# Side-chain substitutions in a minibinder against an 8-oxo-dGTP diphosphatase

The target was an 8-oxo-dGTP diphosphatase from Acidobacteriaceae, a type of enzyme that hydrolyses oxidized guanine nucleotides.

Target sequence: MAKTHAPGPALRFVAAALIVRDKEVLIGQRRADQAMASLWEFPGGKIEPGESAQEALARELTEELGIQAEVGPAVTRIRHHYRHGGAVDLQFFAVRAFAGEINNQIYQQVRWVRLEDLPGYDFLAADRGLIRDLAAGKYL

Starting binder, 79 residues: GSVVFDVEFEGKYYEVELIEEEEEEGEVIYIKKVRPRGEASPEETEALERKIFYLMAKFIPQGVTELEELAERLKEALQ

The two are predicted to dock like this:
Amino acid sequence: MAKTHAPGPALRFVAAALIVRDKEVLIGQRRADQAMASLWEFPGGKIEPGESAQEALARELTEELGIQAEVGPAVTRIRHHYRHGGAVDLQFFAVRAFAGEINNQIYQQVRWVRLEDLPGYDFLAADRGLIRDLAAGKYL
Amino acid sequence: GSVVFDVEFEGKYYEVELIEEEEEEGEVIYIKKVRPRGEASPEETEALERKIFYLMAKFIPQGVTELEELAERLKEALQ
């Protein structure tokens, strides 16, 4: 989970998916035994050397959720820094179609949530601006 | 907290807003807004956002962690 508090000055480049169905988006609740336990996030992961952001996201969605996603355009990007050091560059992509069934491999649970209901979930702090924007009807 | 300030980057002026979100284990600082004061392409604005990202990744480990200090260091580095 590349979006956690990492010690030191590491730079992380992450791709995440806004998987959309009927004005709902898929969110995942982090496991109770990991950093930032039980907070909610969007599925995704670290971009590895030699991958495009879209390639990384497709790979992660197969690994985490068992789906073959059609990765759409980048819709927004968030850059943030931890006071203790370390930084994350997050790119968010629309995913409006996928093959296969959601088969959750990493989260406590996953949920389809209406965009206007997103503020009711306890998201990672870095995602809160995006949550407000999505609930207001932006990007999707 | 938040800080709003102007920078000059590659001959153009931009409004930048940094905000600080508090978590139980520490604070997260992120770029809330980068908005050109005049004409700039999305590519030019993205170039500035990327530069700020790398500069802050350099400054914060050096102990420049207060928003006002970051703003001053960014203004100096981008000129």
């Amino acid at each position: 989970m590349a979006k956690t508090h990492a010690p030191g000055p590491a730079l992380r480049f992450v791709a995440a998916a806004l998987i959309v169905r009927d004005k709902e988006v898929l969110i995942g609740q982090r496991r109770a035994d990991q950093a930032m336990a039980s907070l909610w996030e969007f599925p995704g992961g670290k971009i590895e050397p030699g991958e495009s952001a879209q390639e990384a996201l497709a790979r992660e969605l197969t690994e985490e959720l068992g789906i073959q996603a059609e990765v759409g355009p980048a819709v927004t990007r968030i850059r943030h820094h931890y006071r203790h050091g370390g930084a994350v560059d997050l790119q968010f992509f629309a995913v409006r179609a996928f093959a296969g069934e959601i088969n959750n491999q990493i989260y406590q649970q996953v949920r389809w949530v209406r965009l206007e209901d997103l503020p009711g979930y306890d998201f990672l702090a870095a995602d809160r601006g995006l949550i407000r924007d999505l609930a207001a009807g932006k990007y999707l | 907290g938040s800080v709003v300030f102007d920078v000059e980057f590659e001959g153009k002026y931009y409004e930048v807003e940094l905000i600080e979100e508090e978590e139980e284990e520490g604070e997260v600082i992120y770029i809330k807004k980068v908005r050109p004061r005049g004409e700039a392409s999305p590519e030019e604005t993205e170039a500035l956002e990327r530069k700020i990202f790398y500069l802050m990744a350099k400054f914060i480990p050096q102990g420049v962690t207060e928003l006002e200090e970051l703003a001053e260091r960014l203004k100096e580095a981008l000129q």

The site comprised target strand residues, including L11, F13, R77, R79–Y82 and A87–D89, loop residues such as M36 and R83, and helical A125, A126 and R128. All structures, and all gains, losses and neutral effects, were computational estimates rather than measurements. Each candidate carried binder substitutions and was compared with its parent, the best design up to that point.

## Helix 1 and strand 3

The first candidate, I31→E with F53→T and T65→F, was predicted to be strongly deleterious. In the parent, binder F53 packed against target F13, R79, H81 and A87–D89, T65 hydrogen-bonded to target R83, and I31 only grazed target R79. The candidate could not be placed reliably, so its contacts were unknown.

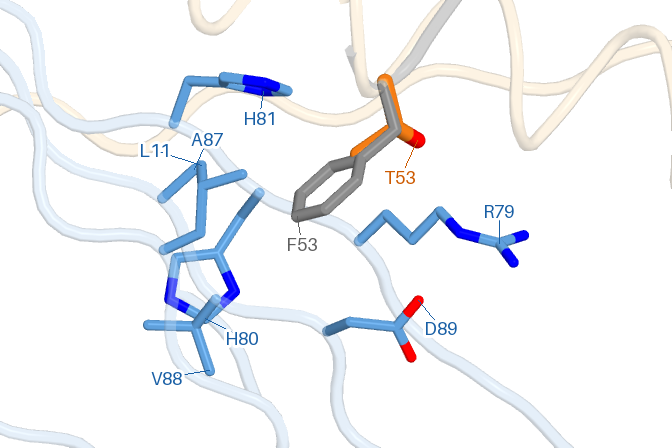
F53→T overlaid on the parent's pose near target R79, H81 and A87–D89, with the old side chain gray, the new one orange and target residues blue. In every panel, a dashed line is a polar contact in that particular model; only those that persist from model to model count as bonds in the text.

Y54→I was expected to reduce affinity. The tyrosine had rested on target L11, which isoleucine scarcely reached, suggesting that this hydrophobic contact needed the longer side chain.

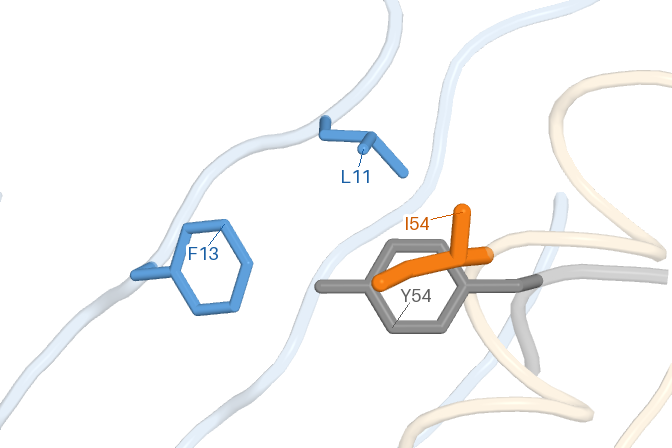
Y54→I beside target L11 and F13.

Y30→F was predicted to strengthen binding. Tyrosine had packed on target H80, whereas phenylalanine also reached I78 and A126, and binder E23 gained a hydrogen bond to the backbone of target A125. Removing the hydroxyl probably suited these nonpolar neighbours. This candidate became the parent.

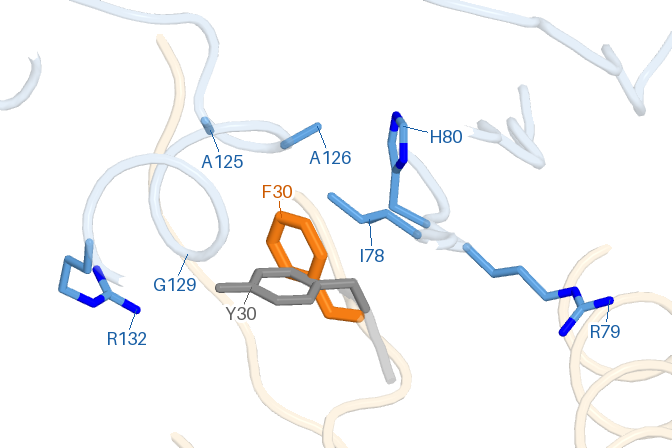
Y30→F among target I78, H80 and A126.

## Strand 2 and the surface around target R79 and H81

Combining E21→L, E23→R and E49→I was predicted to weaken binding sharply. Binder E23 had packed on target M36 and A125, hydrogen-bonded to the A125 backbone and formed a salt bridge with R128. Arginine kept only faint contact, plausibly because it faced a like charge. Binder L21 lost the glutamate's marginal contacts, and I49 exchanged a salt bridge with target R79 for packing.

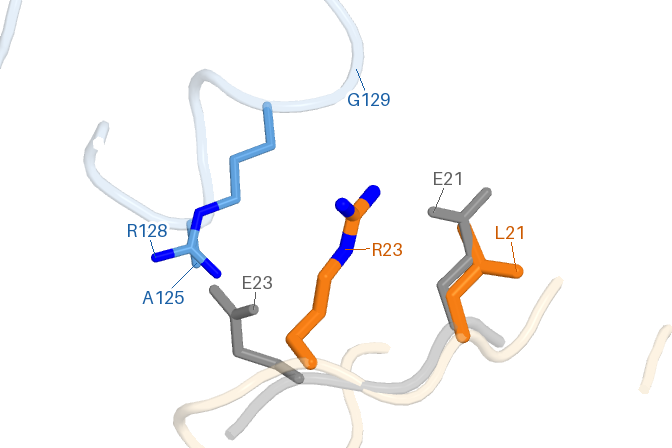
E23→R and E21→L near target A125 and R128, with the parent overlaid on the new pose.

A candidate bearing E22→Q, F53→N and V64→Y was expected to reduce affinity. The small, polar asparagine retained packing on target R79 and a backbone hydrogen bond to H81, but lost the rest of the aromatic ring's contacts. Binder Q22 lost a backbone hydrogen bond to target R128, and position 64 stayed clear of the target. The pose also shifted, complicating attribution.

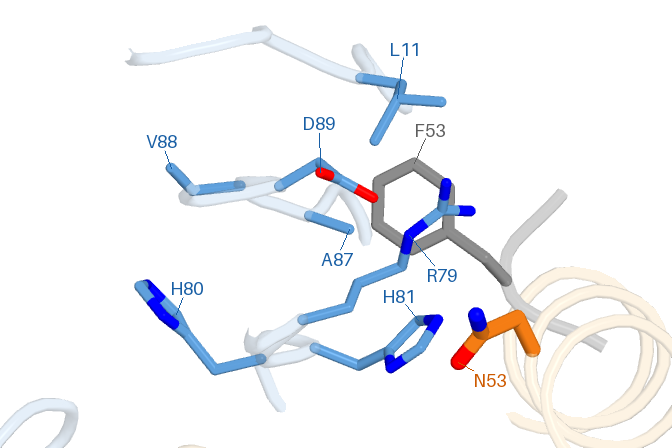
F53→N beside target R79, H81 and A87–D89.

E49→N with M56→H was predicted to be neutral. Binder N49 gave up the salt bridge to target R79, while H56 kept methionine's packing on target H81 and added a hydrogen bond. These changes may have offset each other, or both may have mattered little. The parent was retained.

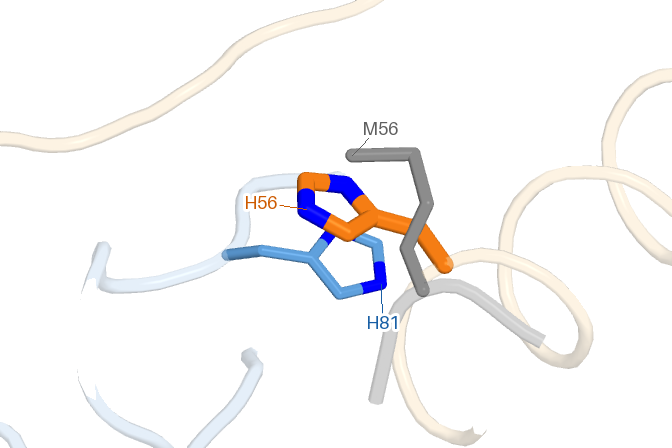
M56→H against target H81.

The pair E23→L and K32→Y was expected to enhance affinity, and was carried forward. Binder K32 had made no stable contact, whereas tyrosine packed on target R79, as aromatic rings often do with arginine. Leucine kept only the packing on target A125, so Y32 was the more plausible source of the gain, although it was not isolated. The backbone pairing with target R83 also moved from binder E27 to V28, as it had in the preceding two candidates.

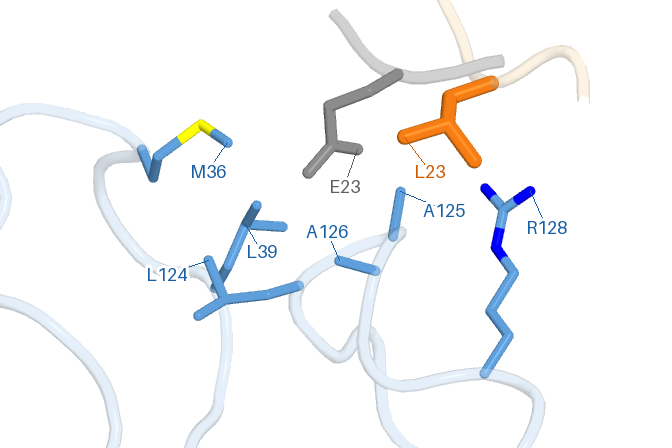
E23→L near target M36, A125 and R128.

## The amino terminus, helix 1 and position 23

G1→S was predicted to leave affinity essentially unchanged. Neither residue contacted the target steadily, and the substitution was not kept.

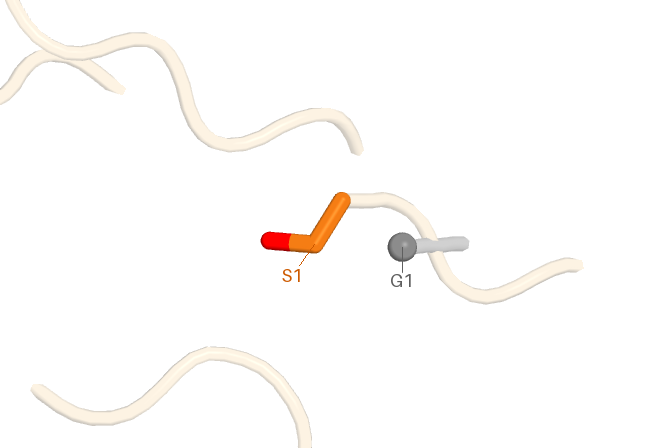
G1→S, with no target residue close enough to be drawn.

R50→S was predicted to be neutral. Both side chains merely brushed target R79, so removing the positive charge apparently relieved little repulsion. The parent stood.

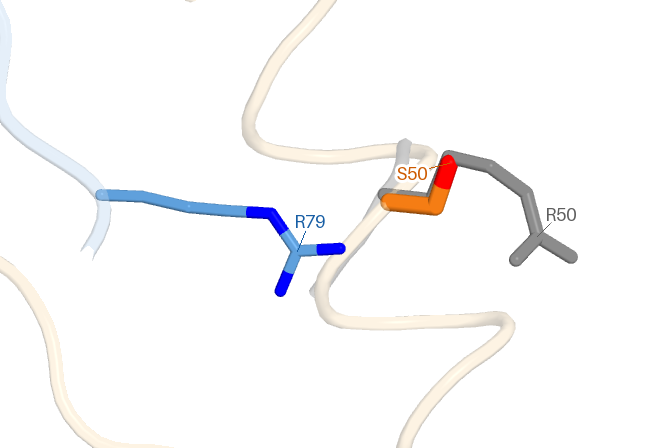
R50→S near target R79.

A large reduction in affinity was expected from L23→W, E46→L and F53→G together. Glycine, having no side chain, left only a faint contact with target H81 where phenylalanine had covered a broad patch. Binder L46 lost the salt bridges to target R77 and R79, and Y54 came away from target L11. The wider packing of binder W23, on target H80, A125 and A126, evidently did not compensate.

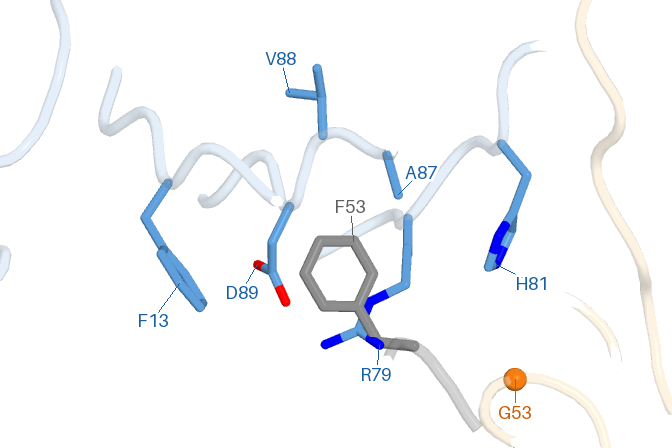
F53→G over target F13, R79, H81 and A87–D89.

L23→E, E49→K and R50→S were jointly predicted to be beneficial, giving a new parent. The restored glutamate recovered its hydrogen bond to the target A125 backbone and its salt bridge with R128, and packed on M36, L124 and A125. Binder K49 lost the salt bridge to target R79, and S50 remained peripheral. The contacts pointed to E23 as the likeliest contributor, though the substitutions were not separated.

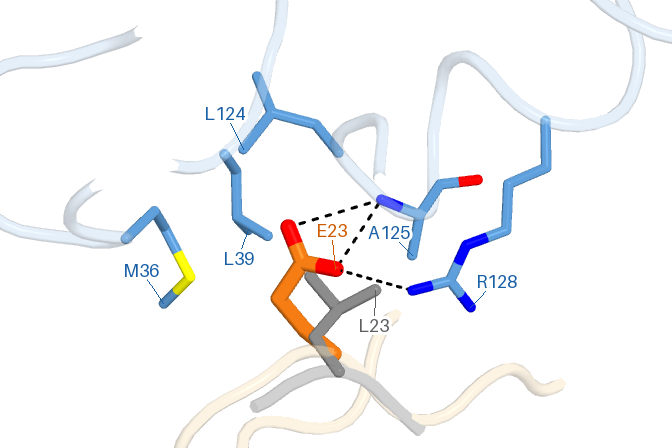
L23→E among target M36, L124, A125 and R128, with the parent overlaid on the new pose.

E25→Q, Y32→M and F53→Y together were predicted to weaken binding greatly. Binder Y53 hydrogen-bonded to the backbone of target R79 and still packed on R79 and H81, but left L11, F13 and A87–D89, perhaps because its hydroxyl reoriented the ring. Binder M32 largely lost tyrosine's contact with target R79, while Q25 packed more closely on target M36.

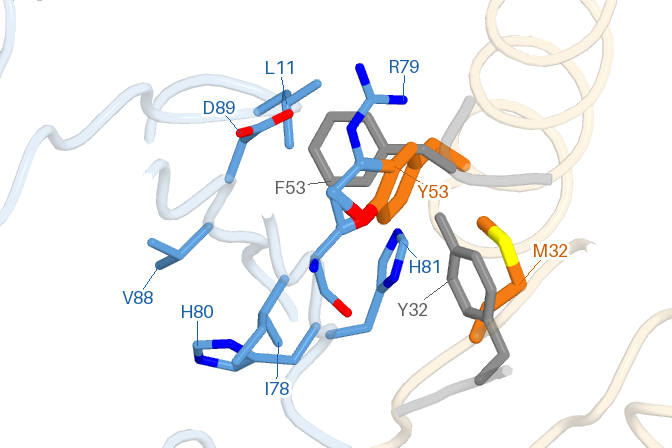
F53→Y and Y32→M near target R79 and H81.

## The strand pairing and its flanks

I29→V with F30→E was predicted to be highly deleterious. By this stage, binder F30 paired its backbone with target H81 and packed on R83. Glutamate preserved the pairing but replaced the packing with a salt bridge. Valine, shorter than isoleucine, still met target H80 and Y82 but no longer reached A125 or A126.

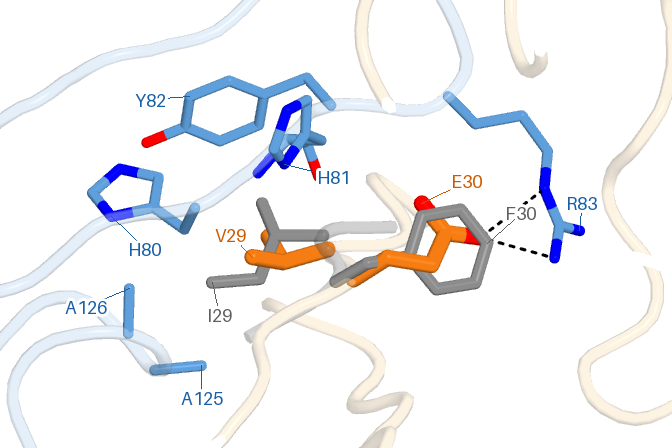
I29→V and F30→E near target H80–R83, A125 and A126.

F30→D with E46→Q was expected to reduce affinity substantially. Aspartate kept the backbone pairing and the packing, and added a salt bridge to target R83. Uncharged binder Q46 retained only a hydrogen bond to target R79 in place of salt bridges to R77 and R79. With the preceding candidate, this suggested that an acid was a poor replacement for the ring at position 30, although neither test isolated it.

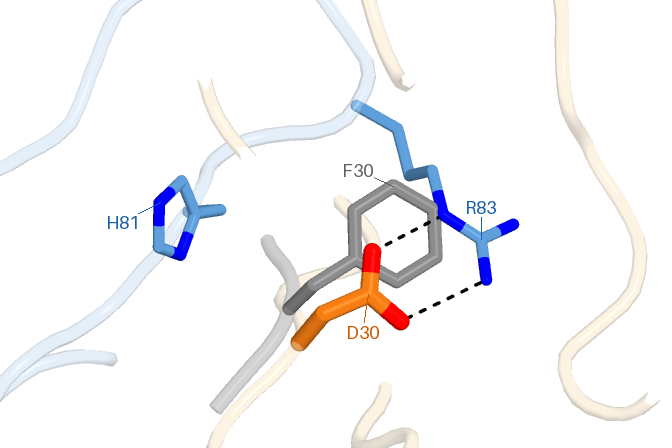
F30→D beside target H81 and R83.

E21→A alone was predicted to weaken binding severely. The glutamate had made only marginal contact with target A125 and R128, and no dependable pose emerged for the candidate. The contacts did not explain so large an effect.

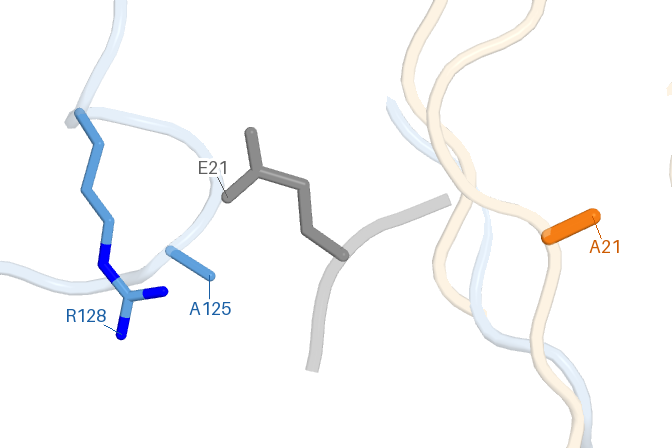
E21→A overlaid on the parent's pose near target A125 and R128.

Little change in affinity was expected from E27→A with M56→F, and neither was kept. Alanine lost most of the glutamate's packing on target M36 and Y82, while phenylalanine packed on target H81 as methionine had. Binder E66 gained a salt bridge to target R83, which may have offset the loss.

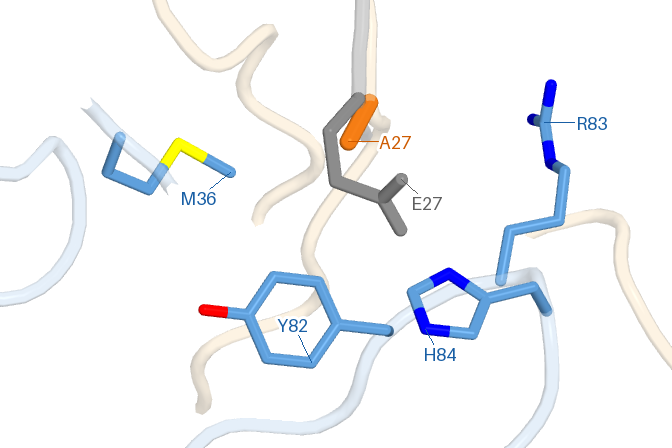
E27→A near target M36 and Y82.

E22→Q with E24→A was predicted to strengthen binding, and became the parent. Glutamine kept the backbone hydrogen bond to target R128. Alanine gave up packing on target L39 but removed a negative charge near D122, probably easing repulsion. Binder E25 also gained packing on target M36 and hydrogen bonds to the M36 and A37 backbone.

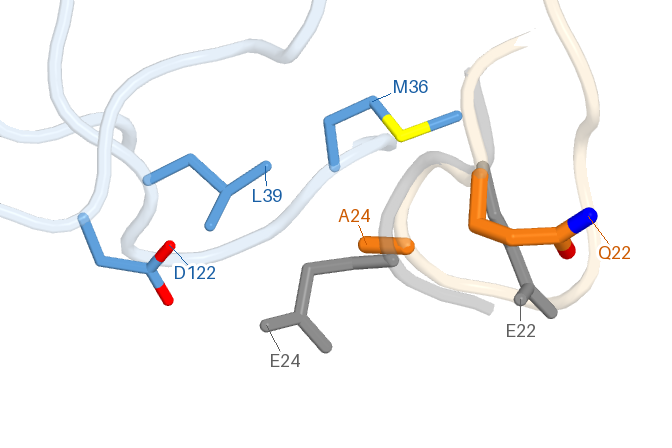
E22→Q and E24→A, with target M36, L39 and D122.

The combination of E46→W, A57→M and T65→E was predicted to be markedly deleterious. Tryptophan packed on target R77 and R79 but could not supply the glutamate's salt bridges. Binder M57 packed on target H81, which alanine had only grazed, and E65 kept threonine's packing on target R83. Binder Y32 lost its packing on target R79 and F53 left target F13, possibly through crowding by the larger side chains.

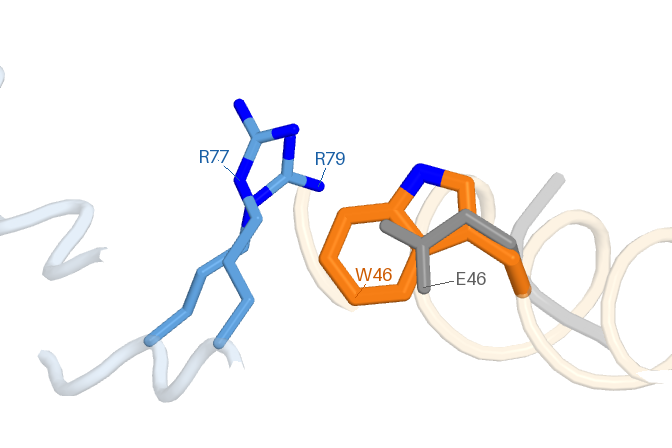
E46→W against target R77 and R79.

## What the target wants from a binder

The best design carried E22→Q, E24→A, Y30→F, K32→Y, E49→K and R50→S. Its interface was modelled with confidence, and its predicted binding was far stronger than that of the starting binder.

Final sequence: GSVVFDVEFEGKYYEVELIEEQEAEGEVIFIYKVRPRGEASPEETEALKSKIFYLMAKFIPQGVTELEELAERLKEALQ

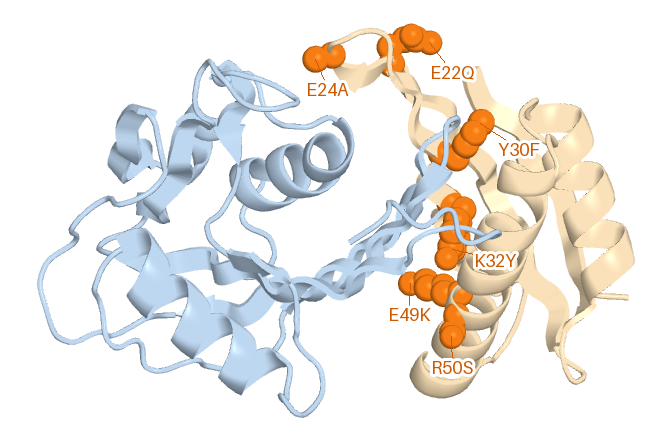
The final complex, with the target pale blue, the binder pale orange and side chains that differ from the start as orange spheres.

The predictions favored a binder strand paired through V28 and F30 with the backbone of target R83 and H81, with I29 reaching target A125 and A126. They favored aromatic side chains at binder F30, Y32 and Y54, packed on target R83, R79 and L11 respectively, and at F53, spanning target F13, R79, H81 and A87–D89. Every candidate that replaced F53 fared worse, although each carried other substitutions.

Glutamates were favored at binder positions 21 and 23, facing target R128, and at 46, facing target R77 and R79. Positions 1, 49, 50 and 56 appeared more tolerant. The predictions argued against an acid near target D122, an acid in place of binder F30, a smaller side chain at 54, and removing the charge at 21 or 46.